# Interface edits in a minibinder against a LuxR family regulator

The target was a LuxR family transcriptional regulator from Pseudomonadota.

Target sequence: MNELAERPLFLNLSSPLSLREREVLRWSAQGKTSYEIGIILGLTERTINFHIAKSIMKLDASNKTHAVVKAVLLGLIVFA

Starting binder: SPDSNLTPRQRAAVESLAAQARVFARLEGVTTPEEAARVGREFVEMAFVYSGITSPEDRRIIRAALEPRLRRLAQ

This is the structural model for those sequences.
Amino acid sequence: MNELAERPLFLNLSSPLSLREREVLRWSAQGKTSYEIGIILGLTERTINFHIAKSIMKLDASNKTHAVVKAVLLGLIVFA
Amino acid sequence: SPDSNLTPRQRAAVESLAAQARVFARLEGVTTPEEAARVGREFVEMAFVYSGITSPEDRRIIRAALEPRLRRLAQ
């Protein structure tokens, strides 16, 4: 019997995104550029792009915007 | 060829990192093979920091295997 169908999504979620990756996508969902996110988080723009690239790959997305949409739909970040 | 002597674990890392580097290069807006190679090497070094690939020998082998691919990231 398949027990995965009865588990709450978040309790059994093997989230593909790290905490930093979620944080970066959360700011991206609010319209911040990688440069702006770097200022907010005290990281370089290039480091922000590194985390975005990881997120795109982990979510099997086509680009940053698609990754943000998928992350919201999967409940990995909150769109405010 | 740099790919001919890779262990399965090294090969998996090389393939995964090459795919990730292409996404990164697109985000960075690279337009030339020389720029792509430089940006790609930076990506690889960052990836080593965040990965479980800590062996200097594994890193050396993976760098060598990735190098010919990095110039093509602008394509």
């Amino acid at each position: 019997m398949n027990e995965l169908a009865e588990r709450p999504l978040f309790l059994n979620l093997s989230s593909p995104l790290s905490l930093r990756e979620r944080e970066v996508l959360r700011w991206s969902a609010q319209g911040k550029t990688s440069y702006e996110i770097g200022i907010i988080l005290g990281l370089t723009e290039r480091t922000i792009n590194f985390h975005i690239a990881k997120s795109i790959m982990k979510l099997d997305a086509s680009n940053k915007t698609h990754a943000v949409v998928k992350a919201v739909l999967l409940g990995l970040i909150v769109f405010a | 060829s740099p790919d001919s002597n890779l262990t399965p674990r090294q090969r998996a890392a090389v393939e995964s990192l090459a795919a990730q580097a292409r996404v990164f290069a697109r985000l960075e807006g690279v337009t030339t093979p020389e720029e792509a190679a430089r940006v790609g090497r930076e990506f690889v070094e960052m990836a080593f920091v965040y990965s479980g690939i800590t062996s200097p020998e594994d890193r050396r082998i993976i760098r060598a295997a990735l190098e010919p691919r990095l110039r093509r990231l602008a394509q």

All structures and binding outcomes below were predicted by a model, and none was measured.

## Y50E

Y50E, in the binder's second helix, raised predicted affinity, and this mutant became the baseline. Binder Tyr50 had rested against target Phe50 and His51, whereas glutamate touched only Phe50. The contacts alone did not explain the gain, though the bulky ring may have been a poor fit here.

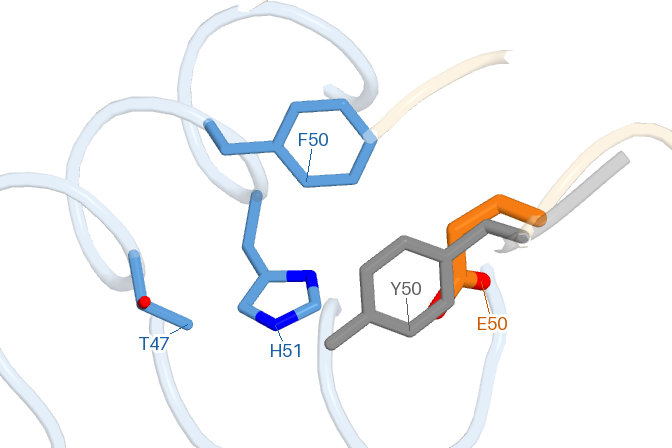
Y50E with target Thr47, Phe50 and His51, showing the old side chain in gray, the new one in orange and target residues in blue. Throughout, dashed lines are the polar contacts of just the one model drawn; a bond that most other predictions lack is treated as absent in the text.

## E42D

With E42D, also in helix 2, predicted affinity rose again, and the edit was kept. The shorter aspartate retained the salt bridge to target Arg46 but no longer lay against that residue. Elsewhere, binder Glu50 gained a salt bridge to target Lys54. Charge pairing seemed to matter more than packing at position 42.

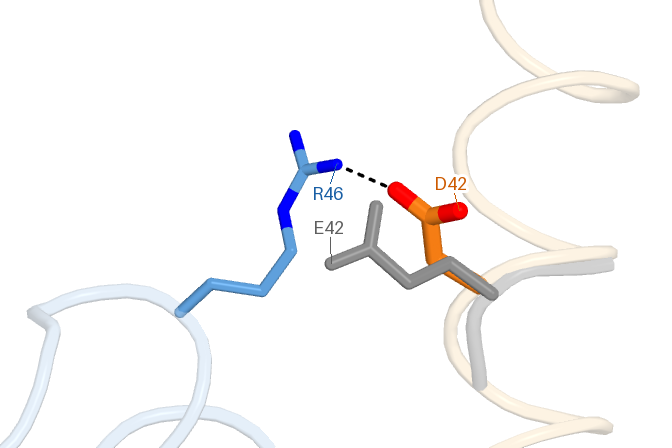
E42D beside target Arg46.

## E50Y

Restoring tyrosine with E50Y made the design far less likely to bind, by the model, so Glu50 stayed. The ring regained target His51, kept Phe50 and removed a negative charge near target Glu21, but gave up the Lys54 salt bridge. Tyrosine had now fared worse than glutamate in two backgrounds.

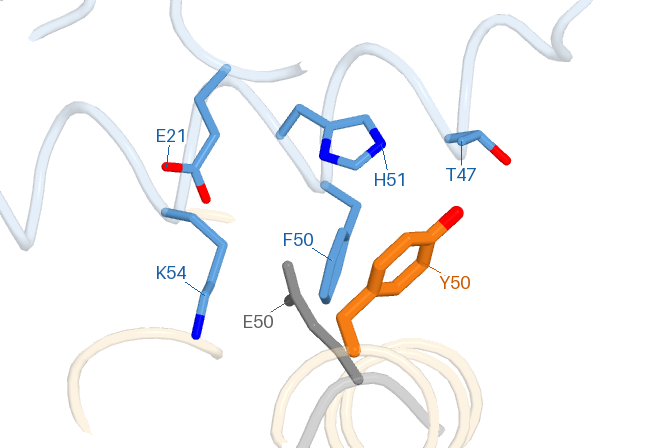
E50Y with target Glu21, Thr47, Phe50, His51 and Lys54.

## V23Y

Predicted affinity fell sharply with V23Y in helix 1. Binder Val23 had fitted against a hydrophobic patch of target Ala53, Ile56 and Met57. Tyrosine added a hydrogen bond to the backbone of target Ala61 but lost Met57, while binder Phe24 lost target Ala53. The ring was probably too large for the patch.

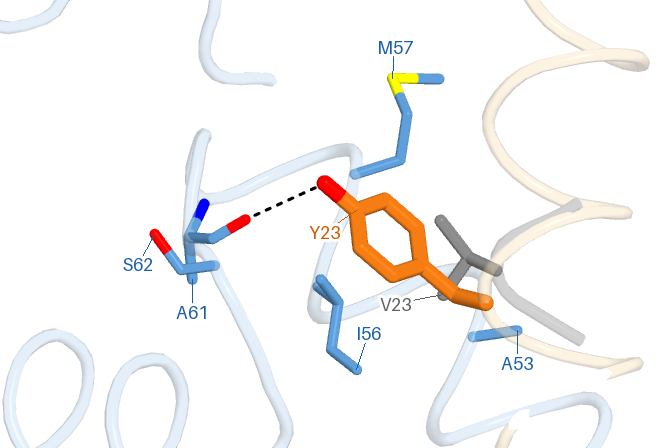
V23Y with target Ala53, Ile56, Met57, Ala61 and Ser62.

## E28K

The charge reversal E28K, in helix 1, caused a large fall in predicted affinity. Binder Glu28 had lain along target Arg46, forming a salt bridge with it and a hydrogen bond with target Asn49. The model could not place the mutant reliably, and repulsion between lysine and Arg46 was a plausible cause.

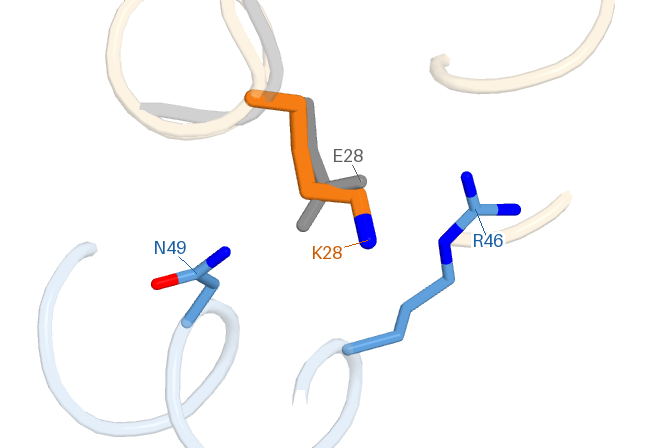
E28K laid onto the earlier design's pose, with target Arg46 and Asn49.

## F24Y

By the model, the F24Y mutant was much less likely to bind. Binder Phe24, on helix 1, had nestled among target Arg46, Asn49, Phe50 and Ala53. With tyrosine, no dependable arrangement of the complex emerged. The site may have lacked either room or a hydrogen-bond partner for the added hydroxyl.

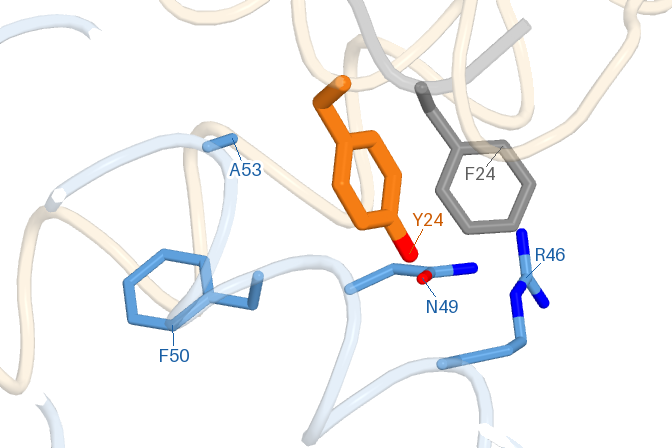
F24Y among target Arg46, Asn49, Phe50 and Ala53.

## E50N

E50N left predicted affinity about level, and the baseline kept Glu50. Asparagine still touched target Phe50 but had neither the salt bridge to target Lys54 nor a like charge near target Glu21. Those effects may have cancelled. The result suggested that tyrosine's drawback was its ring more than its lack of charge.

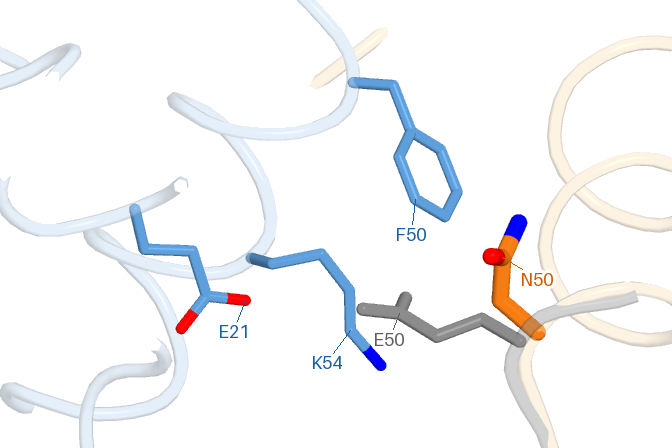
E50N with target Glu21, Phe50 and Lys54.

## F43I

After F43I in helix 2, predicted affinity dropped steeply. Binder Phe43 had leaned on target Phe50, and the isoleucine mutant gave no trustworthy placement on the target. Although hydrophobic, a short branched side chain apparently could not replace the contact between two aromatic residues.

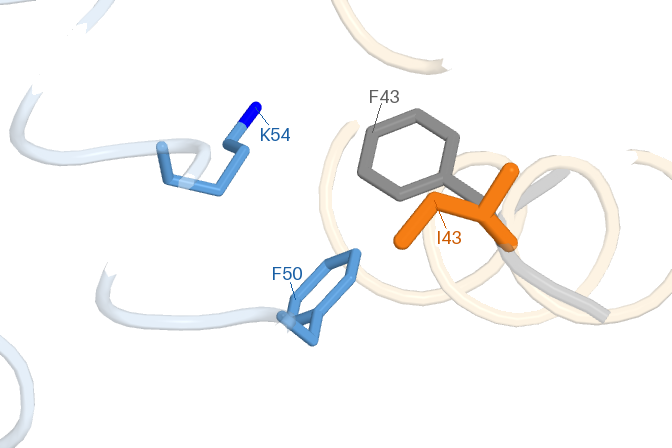
F43I laid onto the earlier design's pose, with target Phe50 and Lys54.

## Q20D

The Q20D mutant was about as likely to bind as the baseline, by the model, and was not carried forward. Binder Gln20, in helix 1, had hydrogen-bonded to target Lys54 and touched Met57. Aspartate instead met target Phe50 and Lys54, forming a salt bridge with the lysine.

The binder also shifted. Its Val23 traded target Ile56 for Phe50 and Lys54, its Met46 reached target Thr47, and its Phe24 lost target Asn49 and Ala53. Gains and losses appeared to balance.

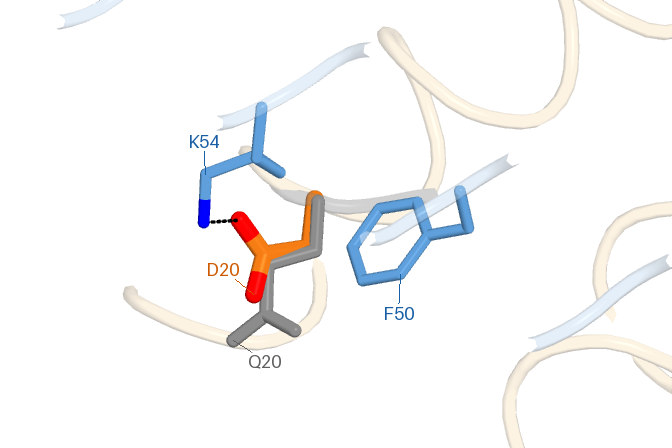
Q20D with target Phe50 and Lys54, the old binder laid onto the new pose.

## F24V

F24V sent predicted affinity far below the baseline, and the model found no convincing way to seat the mutant. Valine was probably too small to span target Arg46, Asn49, Phe50 and Ala53 as the phenyl ring had.

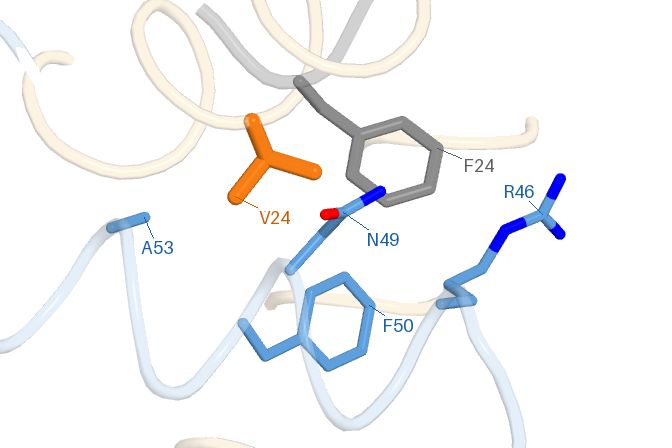
F24V with target Arg46, Asn49, Phe50 and Ala53.

## F43L

With F43L, the model rated binding far less likely. Leucine still touched target Phe50, but the binder moved. Binder Leu17 and Ser51 picked up target Phe10, and binder Glu50 settled against target Lys54. Meanwhile, binder Gln20 lost target Met57 and binder Phe24 lost target Ala53. Together with F43I, this suggested that the ring at position 43 helped set the binder's orientation.

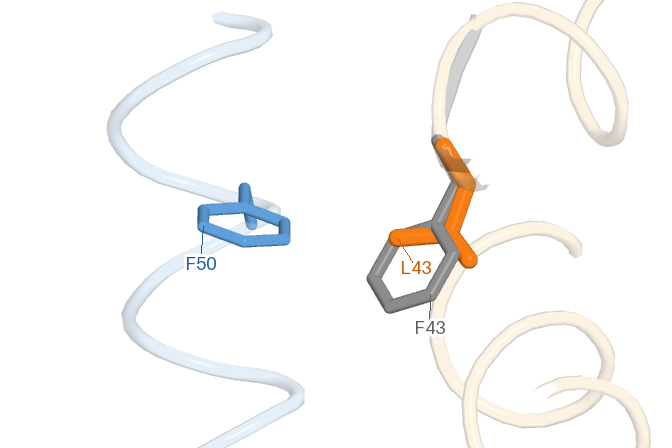
F43L with target Phe50, the old binder laid onto the new pose.

## Q20G

A large fall in predicted affinity followed Q20G, and the mutant's position on the target was uncertain. Glycine had no side chain to reach target Lys54, which both glutamine and aspartate had engaged. Its flexibility may also have destabilized helix 1.

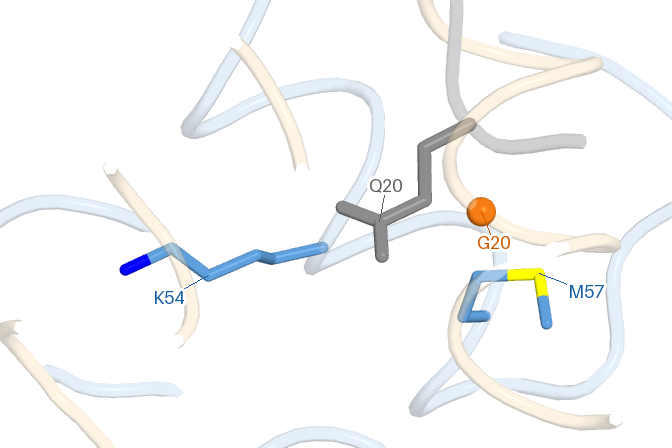
Q20G with target Lys54 and Met57.

## D42Q

D42Q lowered predicted affinity by a wide margin. Glutamine lay against target Arg46 and hydrogen-bonded to it, replacing the salt bridge. The binder shifted, and its Glu50 lost the salt bridge to target Lys54. A neutral amide seemed a poor substitute for a negative charge beside this arginine.

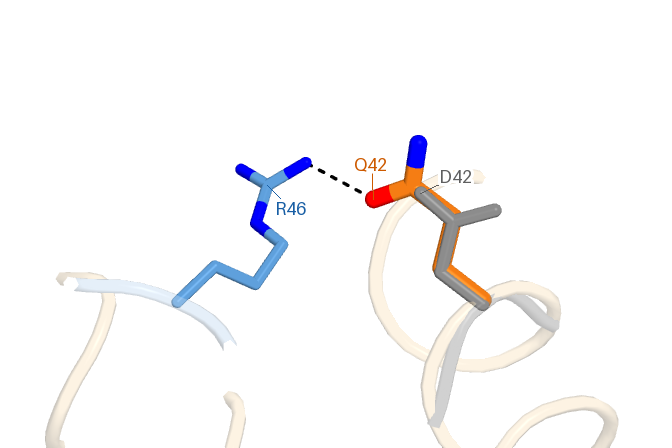
D42Q with target Arg46, the old binder laid onto the new pose.

## F24L

F24L made the design much less likely to bind, by the model. Leucine reached only target Asn49, losing Arg46, Phe50 and Ala53. Alongside the tyrosine and valine mutants, this pointed to a site suited to a flat, unsubstituted ring.

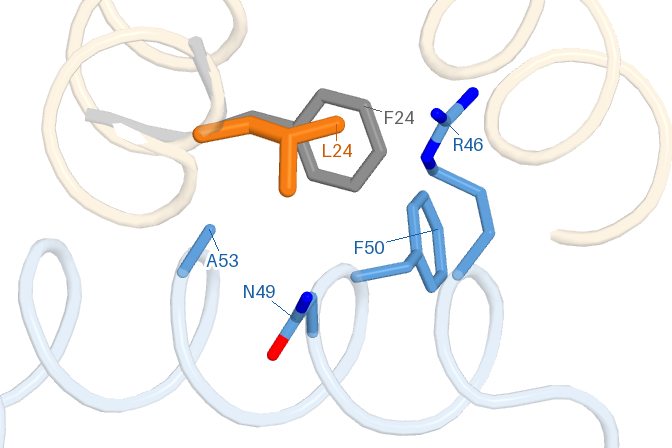
F24L with target Arg46, Asn49, Phe50 and Ala53.

## E28I

Predicted affinity fell heavily with E28I. Isoleucine stayed in touch with target Arg46 and Asn49 but could form neither the salt bridge nor the hydrogen bond. As with E28K, the likely cost was the loss of the carboxylate that had supplied both.

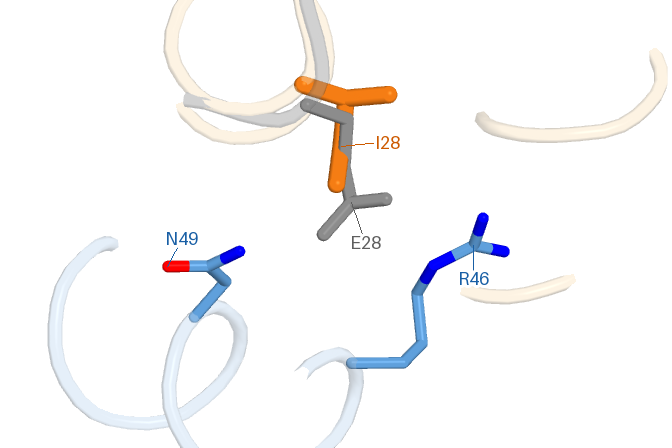
E28I beside target Arg46 and Asn49.

## A19N

The helix 1 edit A19N reduced predicted affinity. Binder Ala19 had only grazed target Met57, and asparagine made fuller contact, while binder Glu50 lost its salt bridge to target Lys54. Since E50N had shed that bridge at little cost, a polar amide against nonpolar methionine, or asparagine's weaker preference for helices, may have mattered more.

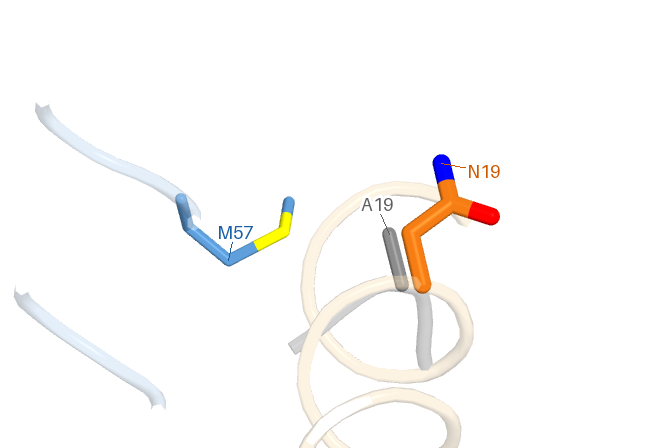
A19N beside target Met57.

## S51D

Predicted affinity rose sharply with S51D in helix 2, and this mutant became the baseline. Binder Ser51 had made no consistent contact with the target. Aspartate formed a salt bridge with target Lys54, taking it over from binder Glu50. Position 51 was perhaps better placed to pair with the lysine than position 50, which lay close to the target's acidic Glu21.

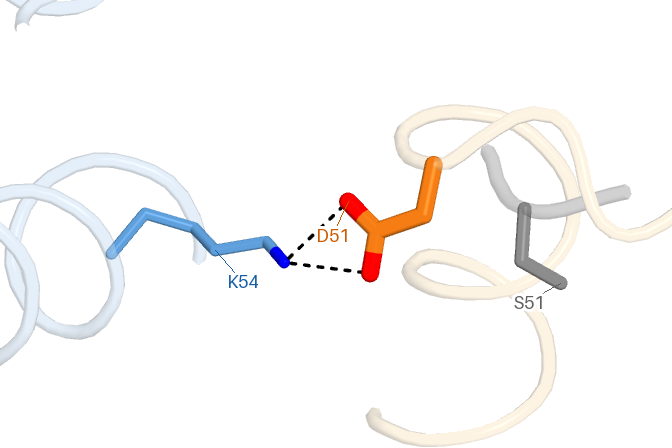
S51D beside target Lys54.

## L27Y

By the model, L27Y in helix 1 made binding far less likely, so Leu27 stayed. Leucine had covered target Asn49, Ile52, Ala53 and Ile56. Tyrosine lost Ala53 but reached target Lys64 and hydrogen-bonded to its backbone, while binder Met46 gained contact with target Arg46. As with V23Y, a new backbone hydrogen bond apparently could not offset a poorer hydrophobic fit.

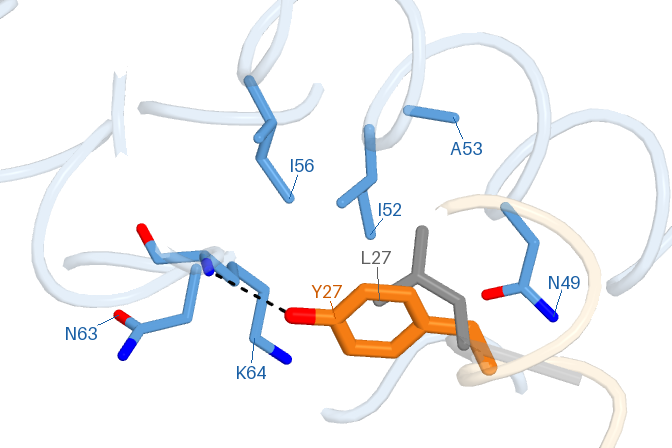
L27Y with target Asn49, Ile52, Ala53, Ile56, Asn63 and Lys64.

## Final design: E42D, Y50E and S51D

The best design carried E42D, Y50E and S51D. Its predicted affinity was far above that of the starting binder, and its interface was modelled with confidence.

Final binder: SPDSNLTPRQRAAVESLAAQARVFARLEGVTTPEEAARVGRDFVEMAFVEDGITSPEDRRIIRAALEPRLRRLAQ

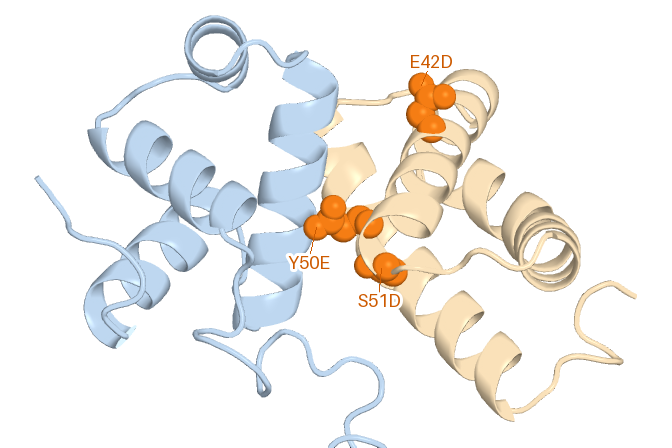
The final complex, with the target in pale blue, the binder in pale orange and side chains that differ from the start as orange spheres.

## What the target wanted from a binder

The predictions favored a closely fitted hydrophobic center. Binder Phe24 sat among target Arg46, Asn49, Phe50 and Ala53, while binder Phe43, Met46 and Ala47 gathered around target Phe50. Neither binder phenylalanine tolerated the replacements tried. Aliphatic Val23 and Leu27 on the binder suited the target patch of Ile52, Ala53, Ile56 and Met57.

Around that center, the model preferred acids facing the target's basic residues: binder Glu28 and the short Asp42 for target Arg46, and binder Asp51 for target Lys54. Binder position 20 accepted glutamine or aspartate, and position 50 accepted glutamate or asparagine.

The predictions argued against tyrosine at binder positions 23, 24, 27 and 50, aliphatic residues at 24 and 43, loss of the negative charge at 28 or 42, glycine at 20 and asparagine at 19. Extra contacts alone were a poor guide to predicted affinity, which seemed to depend more on side-chain shape and well-placed charge.